User: The target is the starvation-inducible DNA-binding protein from Actinomycetes.

Target sequence: MAQKTASKKAPISSPLGDQDREITGKILQGTLLDLIDLHLMAKQAHWNVVGNFFRDVHLQLDELVAKARGFADDVAERAAAIGISPDGRAATVAEGSGLPKFDPDWRSDHEVIEAVVQALAELLRRLRARIDETDKTDLVSQDLLIGISREMEKAHWMWQAQLAAA

Starting minibinder sequence: SEELYRYAERLVRELMAFADKEMVREFIEQLEDMLRKAENPELKAWTRALIKASEKVLKELEERENQ

Predicted complex (target, then binder):
């Protein structure tokens, strides 16, 4: 049974039309799920990495976790600000994330670096598409996505630079 | 080694192909932070090579601006 109670956000009014709000909200929700998955994957790798570069990779994974978590919070807050209820529950992340699967078990430092590079590459590709889409619906959300993309590109450069070392 | 530096320079030029001076400076700052935190000697040597190559690229960009 579908019940539309409290569909309006009482204290927050959105300057977006209903269609733009719905489209932007889906974009923010998809981005939220990708970022939650990224930090979970980075933390999983953090617990399981072994190899000659273990400590260096371990520290860099903690930095990635912190960055992804901070951006997830920013995205969730933006969704809430435009009247879209963010859904970061574990089952929703598992079903909705677009990032590559990260296999369980012990992982070598090289395998972890490769996995992070691939995850960041896919995240960046998806962010670029969303930046394009939000150009037509919400420039404030677009600005947030551009900022996230800029920071994750720098992370991607750094992780790529380390493949030659591992 | 000189081979390590040549590889680092090639990589930096690929990664920073469309970067402006500020992006290259930010990359150098990130590399310097990585160097301070790195414990593995091979990673340190590689990071130093990346910094040297990036400083060369930055200097080239600064010289073009001053013309």
């Amino acid at each position: 049974m579908a019940q539309k109670t409290a569909s309006k956000k009482a204290p927050i009014s959105s300057p977006l039309g209903d269609q733009d709000r719905e489209i932007t909200g889906k974009i923010l929700q998809g981005t939220l799920l990708d970022l939650i998955d990224l930090h979970l994957m980075a933390k999983q790798a953090h617990w399981n990495v072994v190899g000659n570069f273990f400590r260096d990779v371990h520290l860099q994974l903690d930095e990635l976790v912190a960055k992804a978590r901070g951006f997830a919070d920013d995205v969730a807050e933006r969704a809430a600000a435009i009247g879209i209820s963010p859904d970061g529950r574990a089952a929703t992340v598992a079903e909705g994330s677009g990032l590559p699967k990260f296999d369980p078990d012990w992982r070598s430092d090289h395998e972890v670096i490769e996995a992070v590079v691939q995850a960041l590459a896919e995240l960046l590709r998806r962010l670029r598409a969303r930046i394009d889409e939000t150009d037509k619906t919400d420039l404030v959300s677009q600005d947030l996505l551009i900022g996230i993309s800029r920071e994750m590109e720098k992370a991607h450069w750094m992780w790529q630079a380390q493949l030659a070392a591992a | 080694s000189e081979e390590l530096y040549r590889y680092a320079e090639r990589l930096v030029r690929e990664l920073m192909a469309f970067a402006d001076k500020e992006m290259v400076r930010e990359f150098i700052e990130q590399l310097e932070d990585m160097l301070r935190k790195a414990e593995n000697p091979e990673l340190k040597a590689w990071t130093r090579a990346l910094i040297k190559a990036s400083e060369k690229v930055l200097k080239e960009l600064e010289e073009r601006e001053n013309q």

Expert: All structures and binding outcomes here are computational estimates, and none has been measured.

User: Does E39Q make the binder stick better to the target?

Expert: Yes, it improves predicted binding. The starting design has no reliable placement on the target, so there are no old contacts to compare. In the mutant, binder loop residue Gln39 makes a backbone hydrogen bond to target Asp56. Removing a negative charge near that aspartate plausibly lets the loop approach. This mutant becomes the running best.

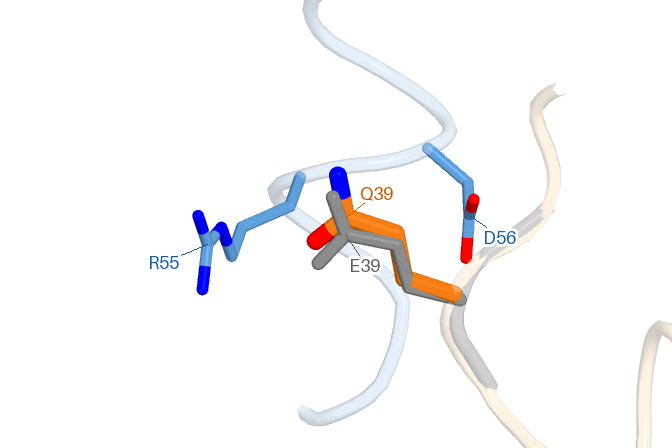
E39Q beside target Arg55 and Asp56, with the old side chain gray, the new one orange and target residues blue. The close-ups each come from a single predicted structure, whose polar contacts are dashed; the discussion ignores those that don't recur across predictions.

User: If L11F is added, does the binder lose grip?

Expert: Yes, its predicted grip loosens greatly. Leu11, in the binder's first helix, only grazes target Ala161 and Ala164. With phenylalanine there, the binder has no dependable pose, and those light contacts do not explain why. The running best is unchanged.

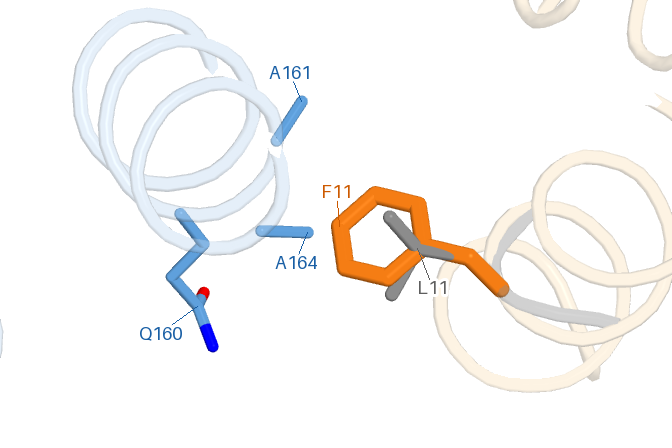
L11F overlaid on the earlier design's pose, with target Gln160, Ala161 and Ala164.

User: Does K37I render the binder less effective?

Expert: Yes, it is predicted to be far less effective. Lys37, in the binder's second helix, forms a salt bridge with target Glu63. Isoleucine cannot pair with that charge, which may be why the mutant finds no convincing placement. Lys37 stays.

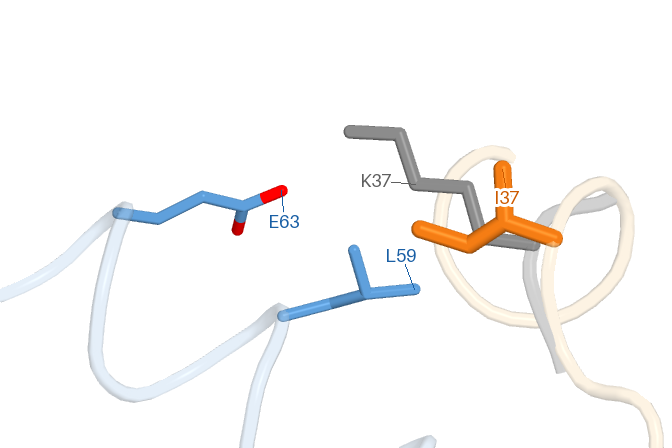
K37I overlaid on the earlier design's pose, with target Leu59 and Glu63.

User: With M23D, is the complex more or less stable?

Expert: Much less stable, as modelled. Met23, in the binder's second helix, rests against target Trp157, whereas the mutant cannot be placed with confidence. A short, charged aspartate is probably a poor partner for that broad aromatic ring, so the methionine remains.

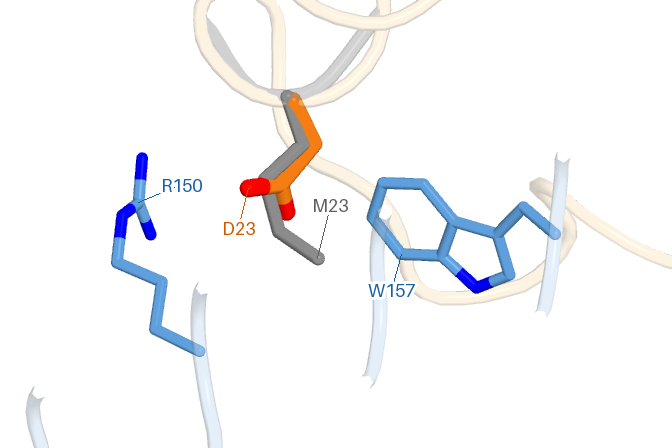
M23D overlaid on the earlier design's pose, with target Arg150 and Trp157.

User: Good or bad for binding: L15Q?

Expert: Very bad, by prediction. Leu15, in the binder's first helix, lies against target Gln160. With glutamine, no clear binding arrangement emerges, suggesting that a polar amide cannot replace leucine's nonpolar packing. The mutation is dropped.

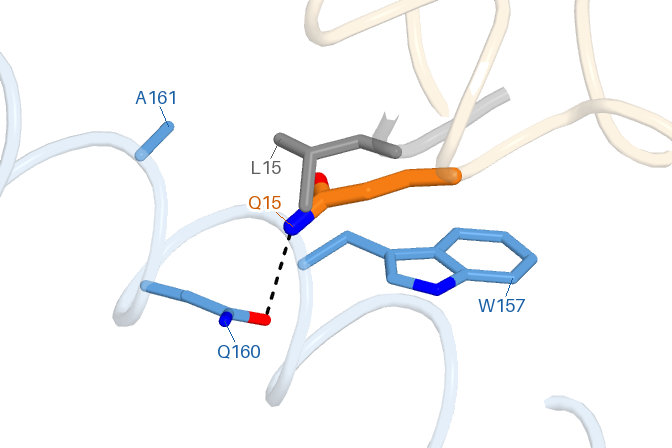
L15Q with target Trp157, Gln160 and Ala161.

User: Does Q30V hurt binding?

Expert: No, it is predicted to help. Gln30, in the binder's second helix, touches target Lys154 and Met158 and hydrogen-bonds to the Lys154 backbone. Valine gives up the bond but keeps both neighbors, so a compact nonpolar group may better suit the methionine and the lysine's hydrocarbon stem.

Elsewhere, binder Glu26 shifts from target Lys154 to Trp157, and binder Lys37 and Gln39 settle against target Glu63 and Asp56, respectively. Binder Phe27 and Leu31 lose touch with target Met158. The running best now carries E39Q and Q30V.

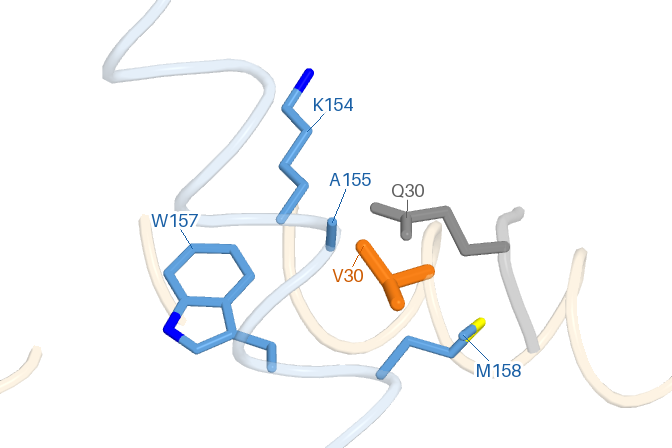
Q30V with target Lys154, Ala155, Trp157 and Met158.

User: Does N40Y make the binder stick better?

Expert: No, it makes predicted binding far worse. Binder loop residue Asn40 hydrogen-bonds to the backbone of target Asn52, leans on Phe53 and makes a backbone hydrogen bond to Asp56. The mutant lacks a trustworthy pose, perhaps because a bulky ring fits poorly into this arrangement. Asn40 is kept.

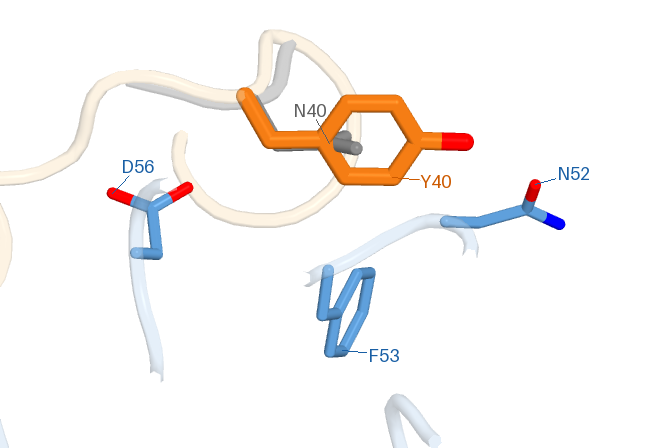
N40Y with target Asn52, Phe53 and Asp56.

User: If L11F goes into the current running best, does it lose grip?

Expert: No, its predicted grip tightens greatly. Where binder Leu11 only brushes target Ala161 and Ala164, Phe11 packs against both and against Gln160. The small alanines plausibly leave room for a ring. Binder Leu15 also gains contact with target Trp157, and binder Met34 with target Ala161, although binder Asp33 comes near the like charge of target Glu63.

This mutant differs from the earlier L11F mutant only by Q30V, so the benefit appears to depend on Val30. The running best now carries E39Q, Q30V and L11F.

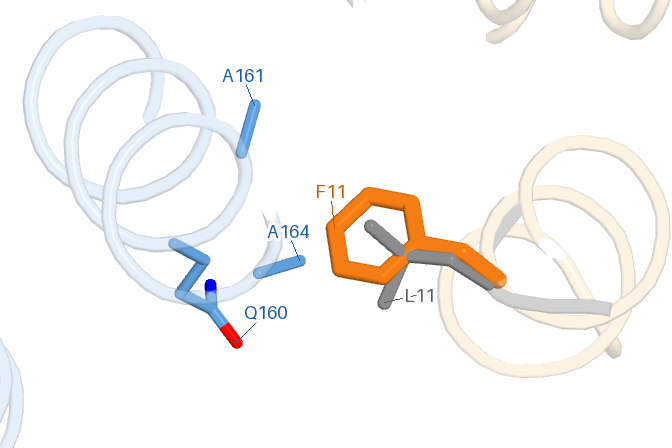
L11F with target Gln160, Ala161 and Ala164.

User: On this background, does N40Y render the binder less effective?

Expert: Yes, far less effective again in the predictions. Binder Asn40 still engages target Asn52, Phe53 and Asp56, and tyrosine again leaves the pose uncertain. Phe11 does not rescue this mutation, and the running best stands.

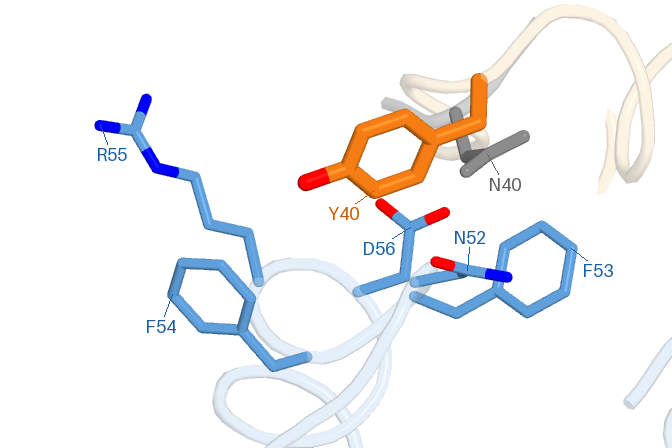
N40Y with target Asn52, Phe53, Phe54, Arg55 and Asp56.

User: With N40R, is the complex more or less stable?

Expert: Less stable, as computed, though the drop is smaller than with tyrosine. Binder Arg40 keeps asparagine's contacts with target Asn52, Phe53 and Asp56, and binder Gln39 adds one with target Leu59, so the contacts do not explain the loss. Both replacements are larger than asparagine, suggesting that a compact residue suits this spot. Asn40 stays.

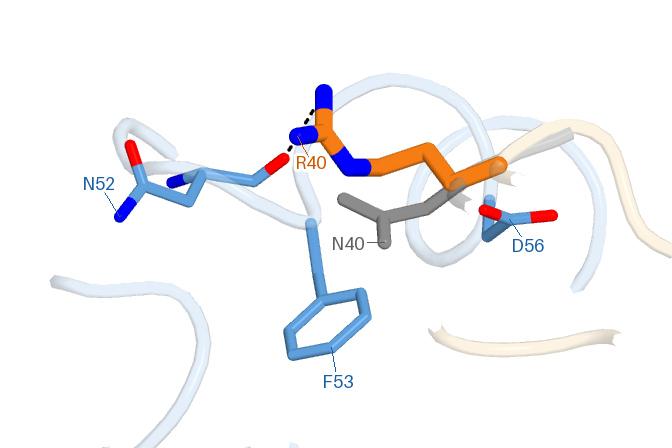
N40R with target Asn52, Phe53 and Asp56.

User: Good or bad for binding: L15Y?

Expert: Very bad for predicted binding. Binder Leu15 now sits against target Trp157, and tyrosine reaches both Trp157 and Gln160. Binder Phe27 gains contact with target Ala161, and binder Val30 with target Trp157. However, binder Met16, Met34 and Gln39 lose their packing against target Trp157, Ala161 and Asp56, respectively. The larger ring seems to disturb the surrounding fit, and Leu15 is retained.

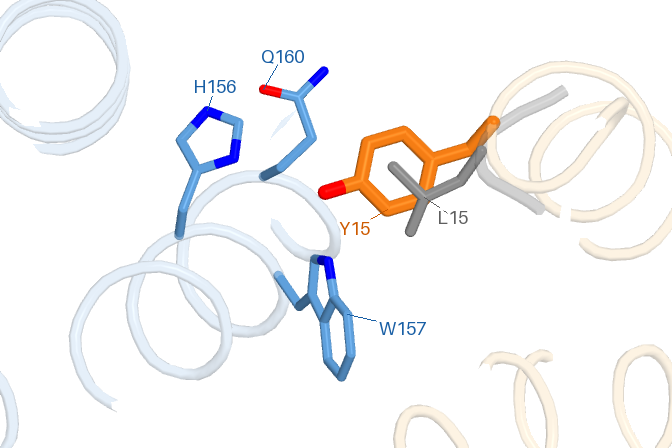
L15Y with target His156, Trp157 and Gln160.

User: Does Q39N hurt binding?

Expert: No, predicted binding is essentially unchanged. Binder Gln39 lies against target Arg55 and Asp56, with a backbone hydrogen bond to the latter. Asparagine keeps that bond and the Arg55 contact, trading the packing against Asp56 for another hydrogen bond to it. Either neutral amide seems to serve, and the running best keeps Gln39.

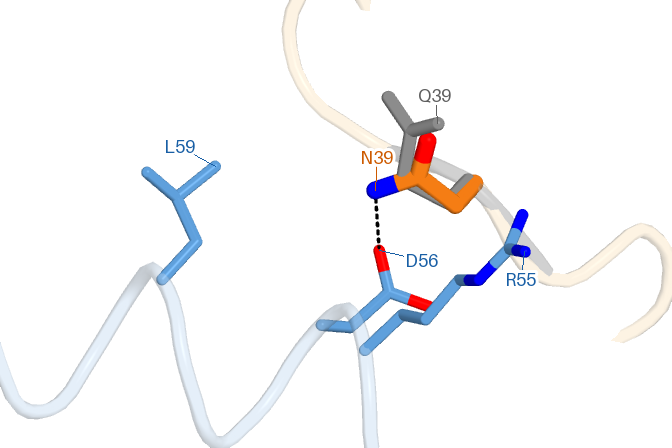
Q39N with target Arg55, Asp56 and Leu59.

User: Does L43A make the binder stick better?

Expert: No, binding is expected to be far worse. Leu43, in the binder's third helix, nestles against target Phe53, Asp56 and Gln162. Alanine is probably too short to span them, and the mutant has no well-defined placement. Leu43 stays.

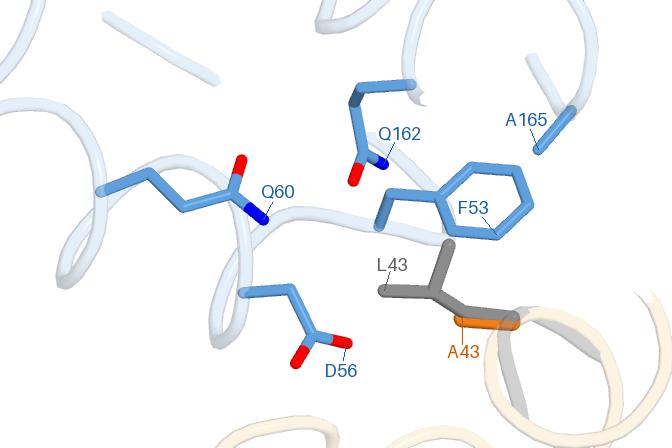
L43A overlaid on the earlier design's pose, with target Phe53, Asp56, Gln60, Gln162 and Ala165.

User: Does the E26P mutant lose grip on the target?

Expert: Yes, its modelled grip loosens sharply. Glu26, in the binder's second helix, forms a salt bridge with target Arg150 and touches Trp157. The proline mutant has no reliable pose. Proline both removes the charge and tends to disrupt helices, and either could be responsible. Glu26 is kept.

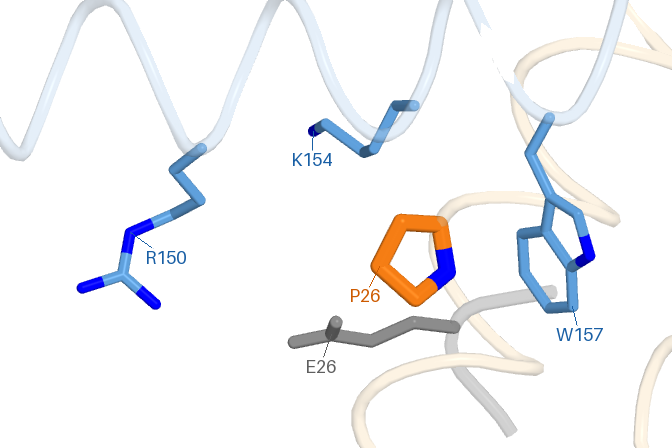
E26P with target Arg150, Lys154 and Trp157.

User: Does L43V render the binder less effective?

Expert: Yes, far less effective, by prediction. Binder Leu43 bridges target Phe53, Asp56 and Gln162, while valine, like alanine, leaves the placement unresolved. Nonpolar character alone seems insufficient, and leucine's reach or better fit to a helix may matter. The running best is unchanged.

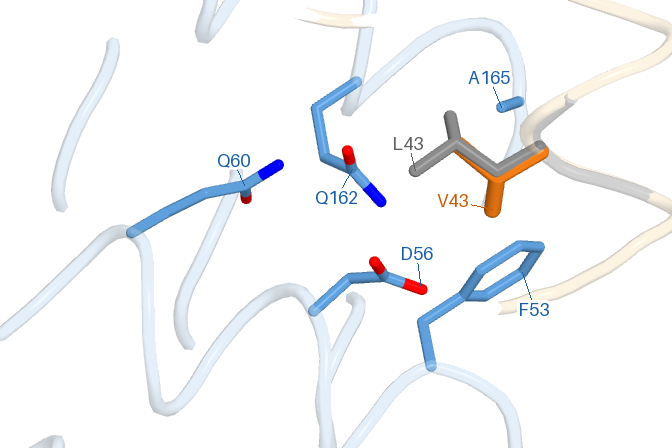
L43V overlaid on the earlier design's pose, with target Phe53, Asp56, Gln60, Gln162 and Ala165.

User: With F27G, is the complex more or less stable?

Expert: The predicted complex is much less stable. Phe27, in the binder's second helix, presses against target Trp157, which glycine hardly reaches. Binder Phe11, Glu26 and Met34 also lose contact with target Ala164, Trp157 and Ala161, respectively. New contacts from binder Leu15, Leu31 and Leu50 to target Gln160, Trp157 and Ala161 do not compensate. Losing the ring probably costs packing, and glycine may also loosen the helix. Phe27 stays.

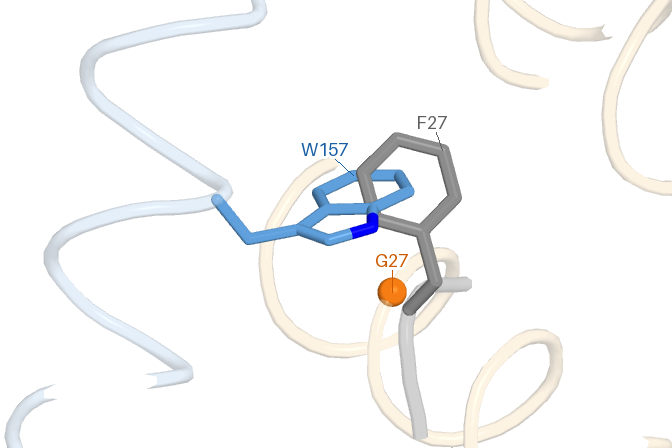
F27G with target Trp157.

User: Which design is best overall, and what does this target want from a binder?

Expert: The best carries L11F, Q30V and E39Q. It is predicted to bind far better than the start, with a confidently modelled interface.

Its sequence: SEELYRYAERFVRELMAFADKEMVREFIEVLEDMLRKAQNPELKAWTRALIKASEKVLKELEERENQ

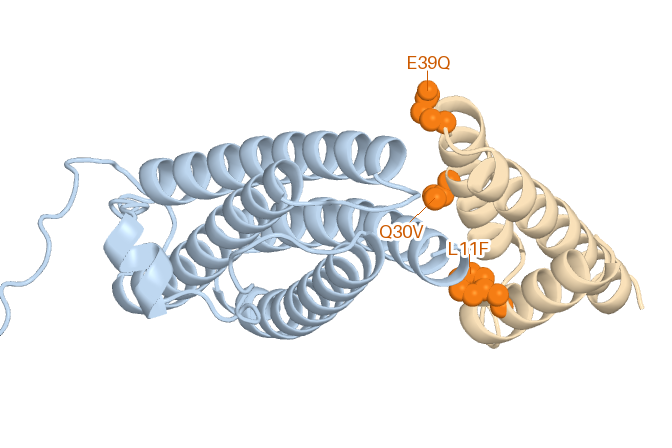
The whole final complex, with the target pale blue, the binder pale orange and side chains that differ from the start as orange spheres.

The predictions favor nonpolar coverage of the target helix running through Lys154 to Ala165. Binder Leu15, Met16, Met23 and Phe27 gather around target Trp157. A compact Val30 on the binder meets target Lys154 and Met158, and with it in place, an aromatic Phe11 covers target Gln160, Ala161 and Ala164. Binder Met34 and Trp46 extend this surface, though no mutant tests them.

Around that patch, the predictions favor complementary charges, pairing binder Glu26 with target Arg150 and binder Lys37 with target Glu63. Near target Phe53 and Asp56, they favor a neutral amide at binder position 39, asparagine at 40 and leucine at 43.

They disfavor acidic residues at binder positions 23 and 39, glutamine or tyrosine at 15, bulky replacements at 40, smaller side chains at 27 and 43, and replacing the salt-bridging residues with proline at 26 or isoleucine at 37.